A nanobody against an Oscillospiraceae acylphosphatase

The target is an acylphosphatase from Oscillospiraceae, possibly a single domain of it: MPAASFLKDVYKIMRYRVKVTGMVQGVGFRYYVSQSAANLGLTGWVKNQWDASVSLEVQGSACKLEQFLKEVQYGNAFAQVDALDCKKIAEQPGESRFEIIR

The starting binder is a nanobody of 125 residues: QVQLVESGGGLVQTGGSLRLSCAASGRTSSIEAMGWFRQAPGKEREFVSSILLDIGSTFYANSVKGRFTISRDNAKNTVYLQMNSLKAEDTAVYYCAASKEAKSLTPREEVFDYWGQGTQVTVSS

A model of the two together, with the target as the first chain:
């Protein structure tokens, strides 16, 4: 019974486009992001950009997205995350995986 | 048009606590992020904290981590800043800000679209 509001929040699916700036290329960061997303049941993709940033789209429940963004900000032992720019975007139905895009 | 009204400022002794509120009114459905900035006398306005309204993700300046907590009540279109363990260097005018796009850890004022008038916080020894 008290989980009804929990289930409502957890059940709502949202999608974000995120740009991560800092020392985030060449340090295993895309793999770290993909493992974090997979462990949280999130779908989307992550890609290195020409300007040395990392771009990603991530989709799932609000609760899991919150935890994911915390993990991205923390980074792995070799990355230095200076900023995350997030924009809410339309969800993509039928997406089942989180992929690293070359 | 969005209007932001801060409240909860005041005078408090070092080590004390205050809770700031920022109520948003007007066309609030377009707001995706809200946050707090502060400006001490003779200094530039600096980022304090922000929150993504839809998912609740929070961001903090290093100088306030562990002492300040931002939270939201989307039904009331209001965000709060719980300020604990206050120090003299926290003395400033605190401004609420809102953005039509979700924003990040970057302390860049120019990305926020709406601003409140500010509320004074004074921490005395």
């Amino acid at each position: 019974m008290p989980a009804a509001s929990f289930l409502k929040d957890v059940y709502k699916i949202m999608r974000y486009r995120v740009k991560v700036t800092g020392m985030v290329q060449g340090v295993g960061f895309r793999y770290y992001v993909s493992q974090s997303a997979a462990n949280l049941g999130l779908t989307g993709w992550v890609k290195n950009q020409w300007d040395a940033s990392v771009s990603l789209e991530v989709q799932g429940s609000a609760c899991k997205l919150e935890q994911f963004l915390k993990e991205v900000q923390y980074g792995n032992a070799f990355a230095q995350v200076d900023a995350l720019d997030c924009k809410k975007i339309a969800e993509q139905p039928g997406e089942s995986r989180f992929e690293i895009i070359r | 048009q969005v209007q932001l009204v801060e409240s909860g400022g005041g005078l408090v002794q070092t080590g004390g606590s205050l809770r700031l509120s920022c109520a948003a009114s007007g066309r609030t459905s377009s707001i995706e992020a809200m946050g707090w900035f502060r400006q001490a006398p003779g200094k530039e306005r600096e980022f304090v904290s922000s929150i993504l309204l839809d998912i609740g993700s929070t961001f903090y300046a290093n100088s306030v981590k562990g002492r300040f907590t931002i939270s939201r009540d989307n039904a009331k279109n209001t965000v709060y800043l719980q300020m604990n363990s206050l120090k003299a260097e926290d003395t400033a005018v605190y401004y609420c800000a809102a953005s039509k796009e979700a924003k990040s850890l970057t302390p860049r004022e120019e990305v926020f679209d709406y601003w409140g008038q500010g509320t004074q916080v004074t921490v005395s020894s």

The site spans a target helix, from Ala62 to Gln73, and neighbouring strands carrying Met14, Tyr16 and Asp82 to Lys88. The nanobody meets it with its CDR2 and CDR3 loops. Numbering runs sequentially along each chain and follows no antibody scheme. All structures and binding effects here are a prediction model's presumably reasonable guesses, and none has been measured.

What happens if the starting design takes Leu52Asp, Gly56Ala and Thr106Asn? It ranks far worse, and the binder can no longer be placed reliably. Binder Leu52 normally rests against target Cys86, while Gly56 and Thr106 only graze the target. Burying a charge at position 52 is a plausible cause, though the three replacements cannot be separated.

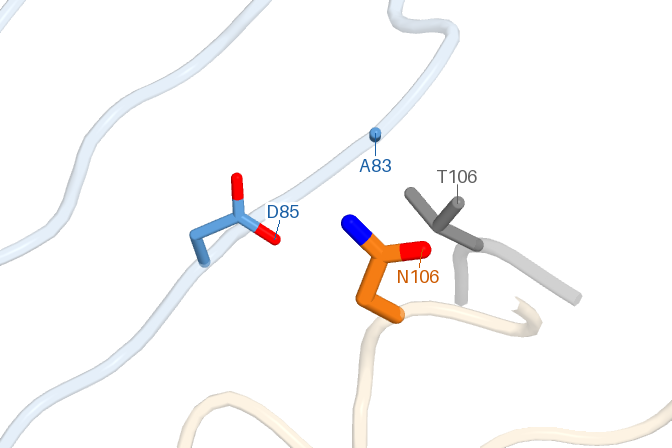
Thr106Asn is laid onto the earlier pose near target Ala83 and Asp85, with the old side chain gray, the new one orange and target residues blue. Each close-up shows one of several predicted models, with close polar atoms joined by dashes; only those that persist from model to model count as bonds in the text.

How about Ile55Val with Thr58Ile, both in CDR2? Predicted affinity is lower, and the pose becomes uncertain. Binder Ile55 sits in a hydrophobic patch of target Met14, Tyr16, Ala62 and Leu65, whereas Thr58 just reaches target Gln73. Valine, one carbon smaller, may fill the patch less well.

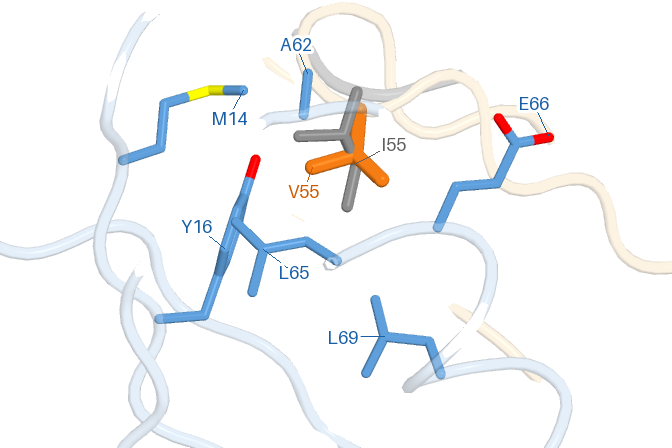
Ile55Val is shown among target Met14, Tyr16, Ala62 and Leu65.

What do Gly56Ser and Phe59Leu do to the same loop? They are predicted to destabilize the complex, leaving no dependable pose. In the starting design, binder Phe59 leans on target Gln73 and Gly56 skims target Glu66. Losing either the ring's broad surface or glycine's backbone freedom could matter.

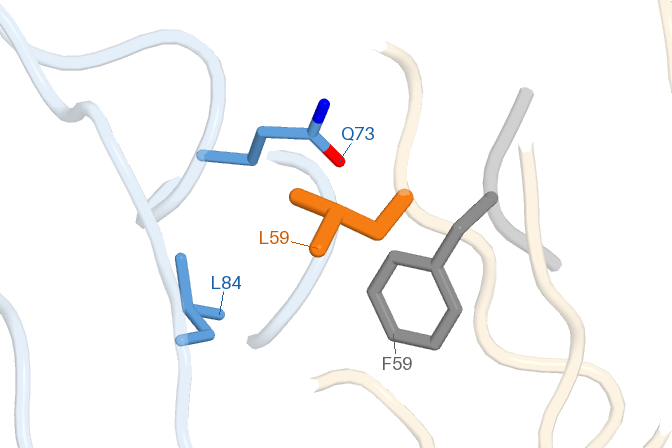
Phe59Leu appears beside target Gln73 and Leu84.

What if Thr58Leu in CDR2 is paired with Glu101Tyr in CDR3? The modelled interface deteriorates. The original residues make only glancing contact, with target Gln73 and Lys87 respectively. Removing a negative charge near that lysine might cost some attraction, but there is no trustworthy new pose to check this against.

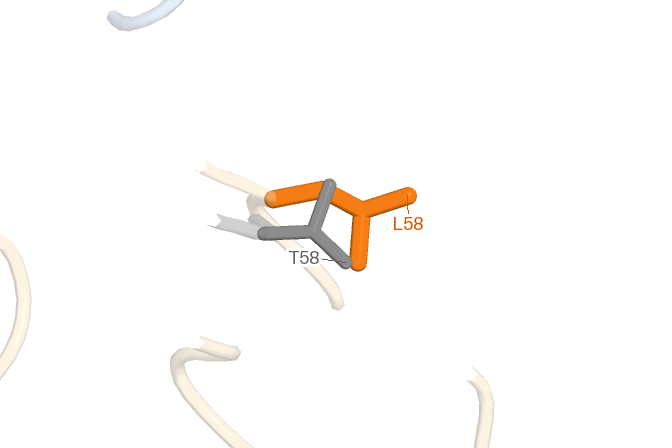
Thr58Leu is shown with no target residue close enough to draw.

How does CDR3 respond to Lys103Thr and Ser104Val? This is a predicted gain, and the variant becomes the best design so far. Binder Lys103 hardly meets target Cys86, but Thr103 forms a backbone-to-backbone hydrogen bond with it. Val104 gives up serine's hydrogen bonds to target Leu84 and Asp85, while binder Arg108 gains a salt bridge to that aspartate. Both new residues are beta-branched and favor extended backbones, which may help the loop pair with the target strand.

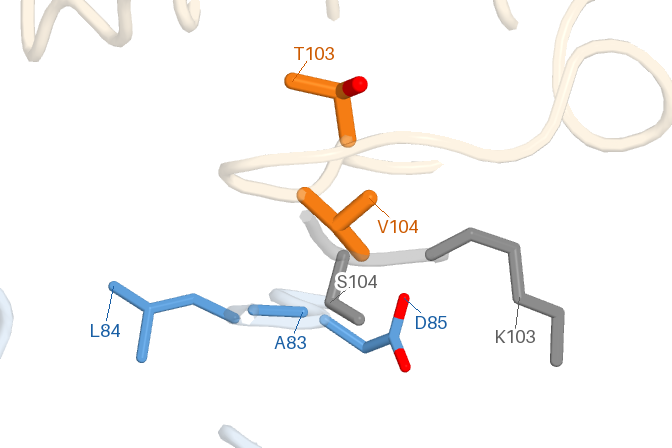
Ser104Val and Lys103Thr are drawn with target Ala83, Leu84 and Asp85.

With those carried forward, what comes of Ile31Met and Ile55Trp? The predicted loss is large, and no reliable pose remains. Binder Ile31, in CDR1, has no lasting target contact, so suspicion falls on position 55. Tryptophan is hydrophobic, but probably too bulky for the patch that isoleucine occupies.

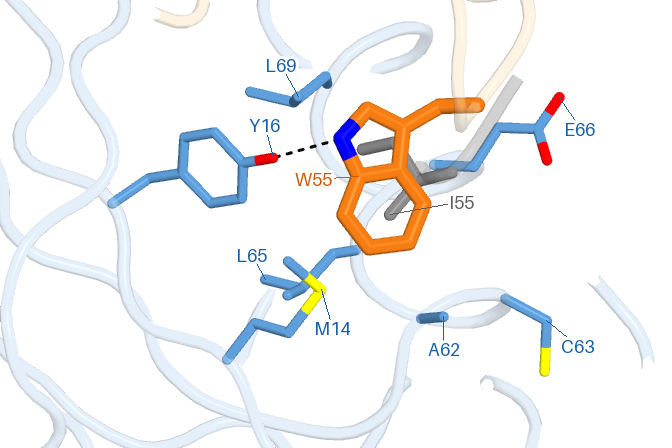
Ile55Trp is shown with target Met14, Tyr16, Ala62 and Leu65.

What about Ile55Leu, Ser57Phe and Ala102Met together? The design ranks worse. Binder Leu55 keeps isoleucine's partners, and Phe57 lies against target Glu66, Leu69 and Lys70, where serine only brushes the helix. In CDR3, however, Met102 lacks alanine's backbone hydrogen bond to target Cys86, and binder Leu105 loses its own to target Leu84. Weaker strand pairing may outweigh the added packing.

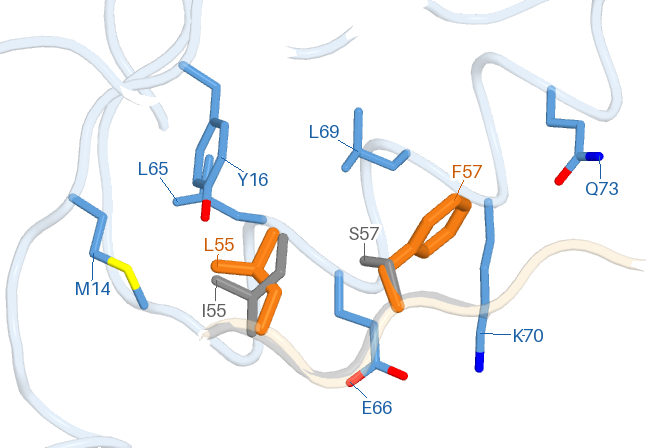
Ile55Leu and Ser57Phe are shown near target Met14, Tyr16, Leu69 and Lys70, with the old binder laid onto the new pose.

Do Ser30Ala and Thr106Lys make a difference? Yes, predicted affinity is lower. Binder position 30 has no steady contact either way, and Lys106 adds only a faint touch of target Asp82 to that of Ala83. The salt bridge from binder Arg108 to target Asp85 disappears, perhaps because the nearby positive charge disturbs the arginine.

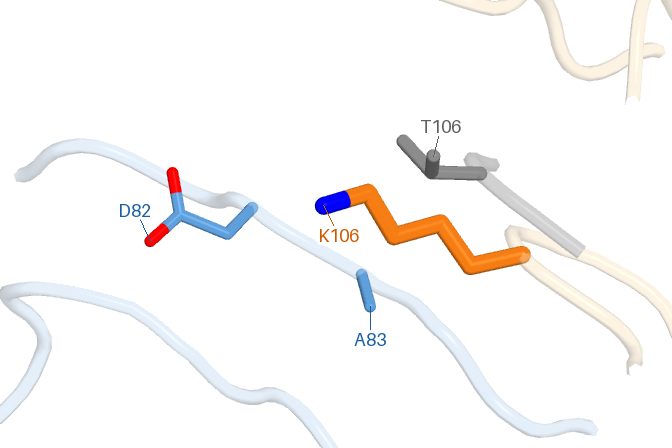
Thr106Lys appears beside target Asp82 and Ala83.

Where do Leu52Glu, Ser57Gly and Val104Thr lead? The modelled interface deteriorates sharply, and the binder's placement is uncertain. Binder Ser57 and Val104 have only light contacts to lose, but Leu52 lies against target Cys86. Both acidic replacements at 52 accompany large predicted losses, suggesting that this spot needs a nonpolar side chain, though neither is tested alone.

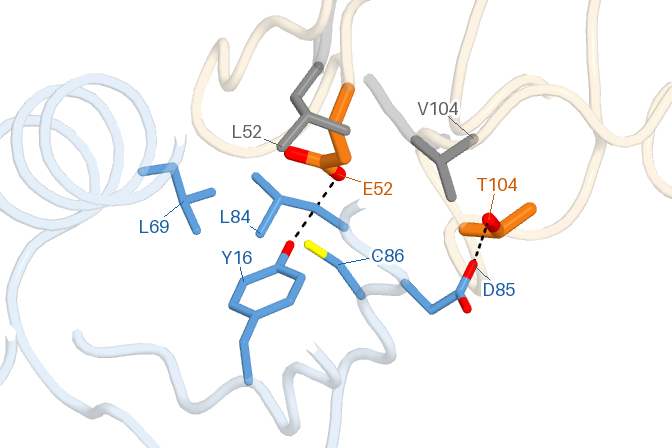
Leu52Glu and Val104Thr are drawn with target Tyr16, Leu69, Leu84, Asp85 and Cys86.

What is the effect of Ser57Lys, Thr106Lys and Arg108His? They are predicted to destabilize the complex greatly, with no credible pose to inspect. Histidine, shorter and mostly neutral, is unlikely to sustain arginine's salt bridge to target Asp85. The lysines replace residues with marginal contacts, and the one at 57 may bring a charge too close to target Leu69.

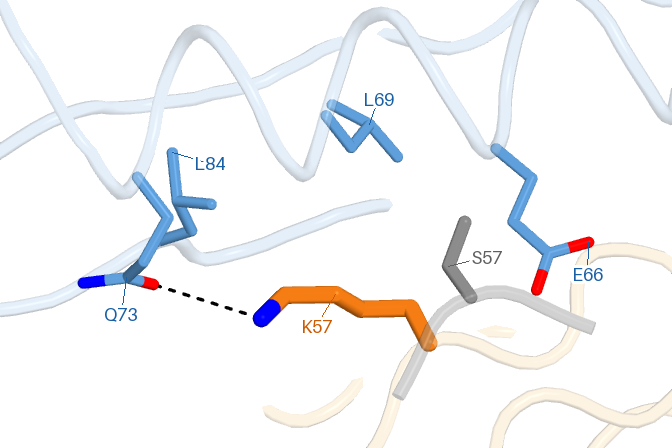
Ser57Lys is shown near target Glu66, Leu69, Gln73 and Leu84.

What if Ser57Phe and Ala102Met come with Val104Ser? The modelled interface improves, and all three are kept. Binder Phe57 again spreads over target Glu66, Leu69 and Lys70. Met102 trades alanine's contacts with target Cys86 for packing against Asp85 and Lys87, and Ser104 fits against target Asp85 more closely than valine. Binder Leu52 also reaches target Tyr16, although the Arg108 salt bridge is lost. The earlier variant with Phe57 and Met102 differs at both 55 and 104, so neither position alone can be credited with the reversal.

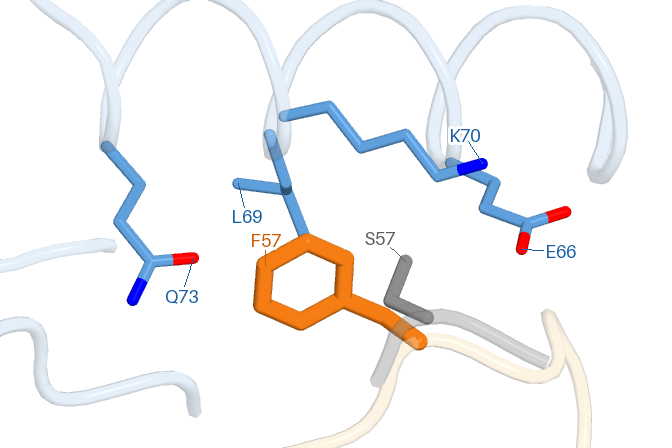
Ser57Phe is drawn with target Glu66, Leu69, Lys70 and Gln73.

From this design, how do Asp54Asn and Ile55Leu fare? They bring a predicted loss. Binder Asn54 still touches target Met14 but, being neutral, loses the salt bridge to target Lys88. Leu55 drops isoleucine's contact with target Met14, and binder Leu52 comes away from target Tyr16. Any of these could contribute.

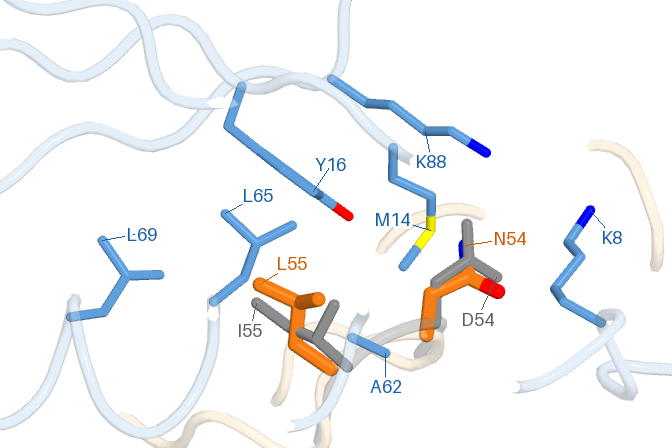
Ile55Leu and Asp54Asn appear with target Met14, Tyr16, Ala62, Leu65 and Lys88.

What follows from Phe57Ala, Thr103Arg and Ser104Leu? Predicted affinity is far lower, and the pose shifts. Of the ring's partners, Ala57 keeps only target Leu69. Arg103 loses the backbone hydrogen bond to target Cys86, and Leu104 loses serine's contact with target Asp85. Other contacts come and go, including a new one between binder Phe59 and target Gln73, but they apparently cannot make up for loosening the hold on helix and strand together.

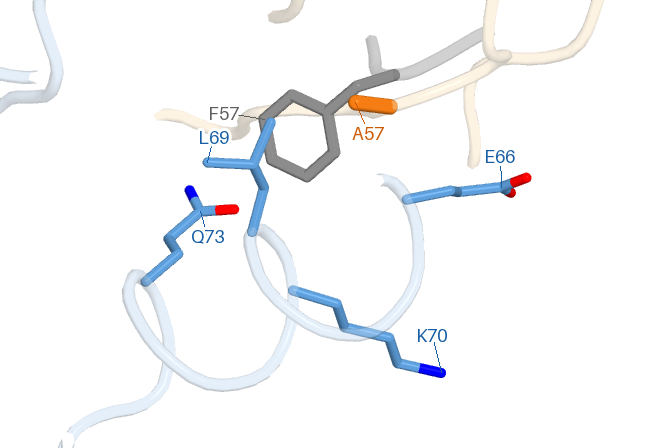
Phe57Ala is shown beside target Glu66, Leu69, Lys70 and Gln73.

And Leu53Phe with Ile55Thr? This pair ranks far worse and cannot be positioned with confidence. Binder Leu53 makes no persistent target contact, while Ile55 fills the hydrophobic patch. Threonine shares isoleucine's branching but is smaller and carries a hydroxyl, probably a poor match for that surface.

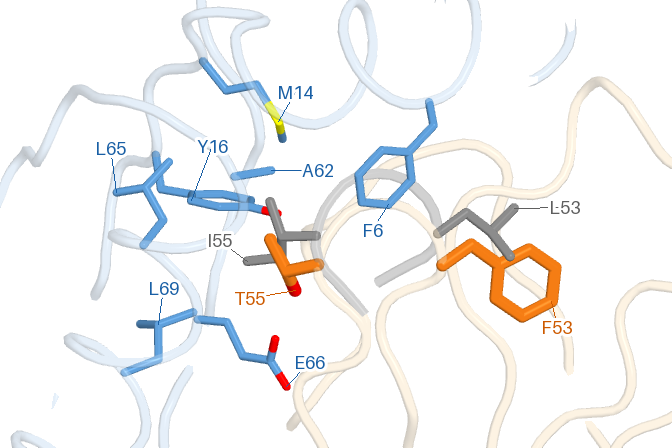
Ile55Thr and Leu53Phe are drawn with target Phe6, Met14, Tyr16, Ala62 and Leu65.

How do Ile55Leu, Leu105Gln and Thr106Asn compare with the best design so far? They are predicted to stabilize the complex and are carried forward. Like the leucine it replaces, binder Gln105 rests on target Ala83 and bonds through its backbone to target Leu84. Position 106 has no steady contact before or after. Leu55 loses target Met14 and binder Phe57 loses target Glu66, so the contacts do not explain the gain.

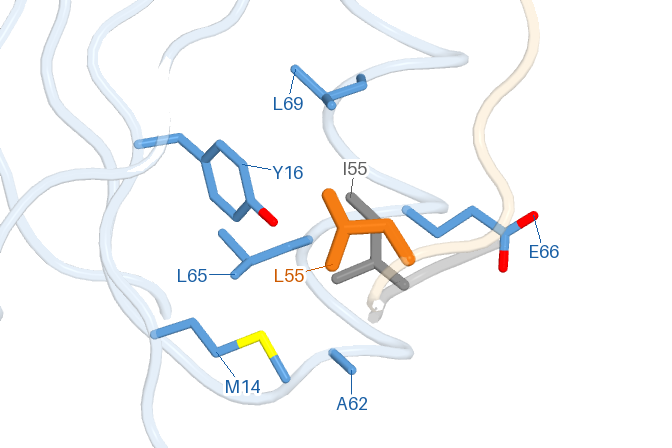
Ile55Leu is shown among target Met14, Tyr16, Ala62 and Leu65.

What happens with Asp54Gly and Leu55Ile? Predicted affinity is higher, and both are kept. Binder Ile55 regains target Met14. Gly54 gives up the salt bridge to target Lys88 and only skims the hydrophobic patch. Its flexibility may help isoleucine settle, or the restored isoleucine may simply outweigh a cost at 54.

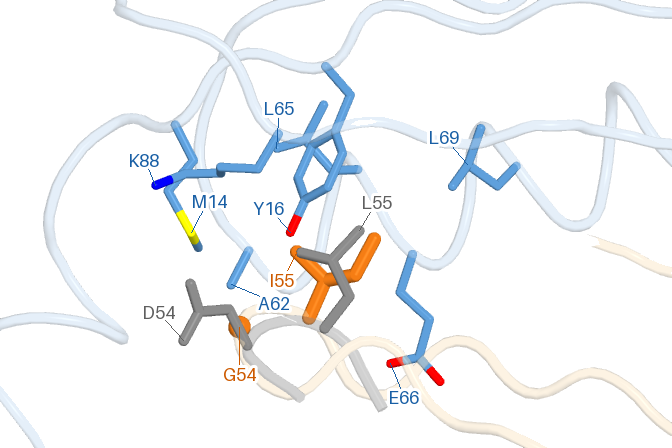
Leu55Ile and Asp54Gly appear with target Met14, Tyr16, Ala62, Leu65 and Lys88.

That design is the best overall, ranking far better than the start, with a confidently predicted interface. It differs from the start by Asp54Gly, Ser57Phe, Ala102Met, Lys103Thr, Leu105Gln and Thr106Asn.

Its sequence is: QVQLVESGGGLVQTGGSLRLSCAASGRTSSIEAMGWFRQAPGKEREFVSSILLGIGFTFYANSVKGRFTISRDNAKNTVYLQMNSLKAEDTAVYYCAASKEMTSQNPREEVFDYWGQGTQVTVSS

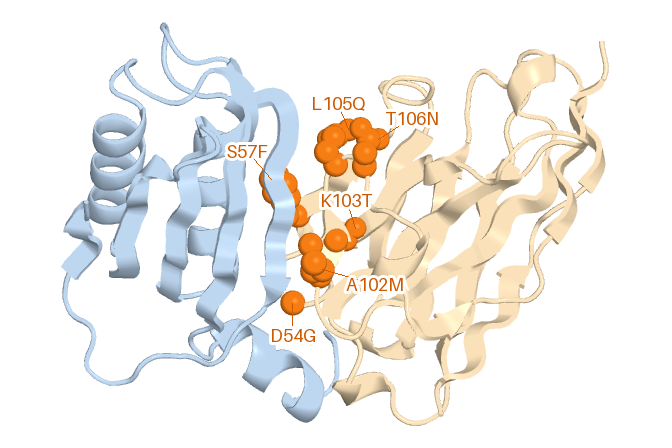
The whole final complex has the target in pale blue and the binder in pale orange, with side chains that differ from the start as orange spheres.

So what does this target want from a binder? In CDR2, the predictions favor a well-fitted hydrophobic face. Binder Ile55 fills the patch of target Met14, Tyr16, Ala62 and Leu65, and Leu52 meets target Tyr16 and Cys86. Aromatic rings complete the face, with Phe57 over target Leu69, Lys70, Gln73 and Leu84, and Phe59 against that same Leu84.

In CDR3, they favor an extended backbone paired with the target strand, with binder Glu101, Thr103 and Gln105 hydrogen-bonded to target Lys88, Cys86 and Leu84 respectively. Between them, binder Met102 and the small, polar Ser104 lie against target Asp85. Acidic side chains suit the strand's lysines, as binder Glu101 bridges to target Lys87 and binder Glu32 to target Lys88, although the earlier salt bridges from binder 54 and 108 prove dispensable.

The predictions argue against an acid at binder position 52, lysine at 106, and valine, threonine or tryptophan at 55, where leucine gives mixed results. They also disfavor changes that reduce the backbone pairing in CDR3. Since every trial combines replacements, each of these preferences remains an inference.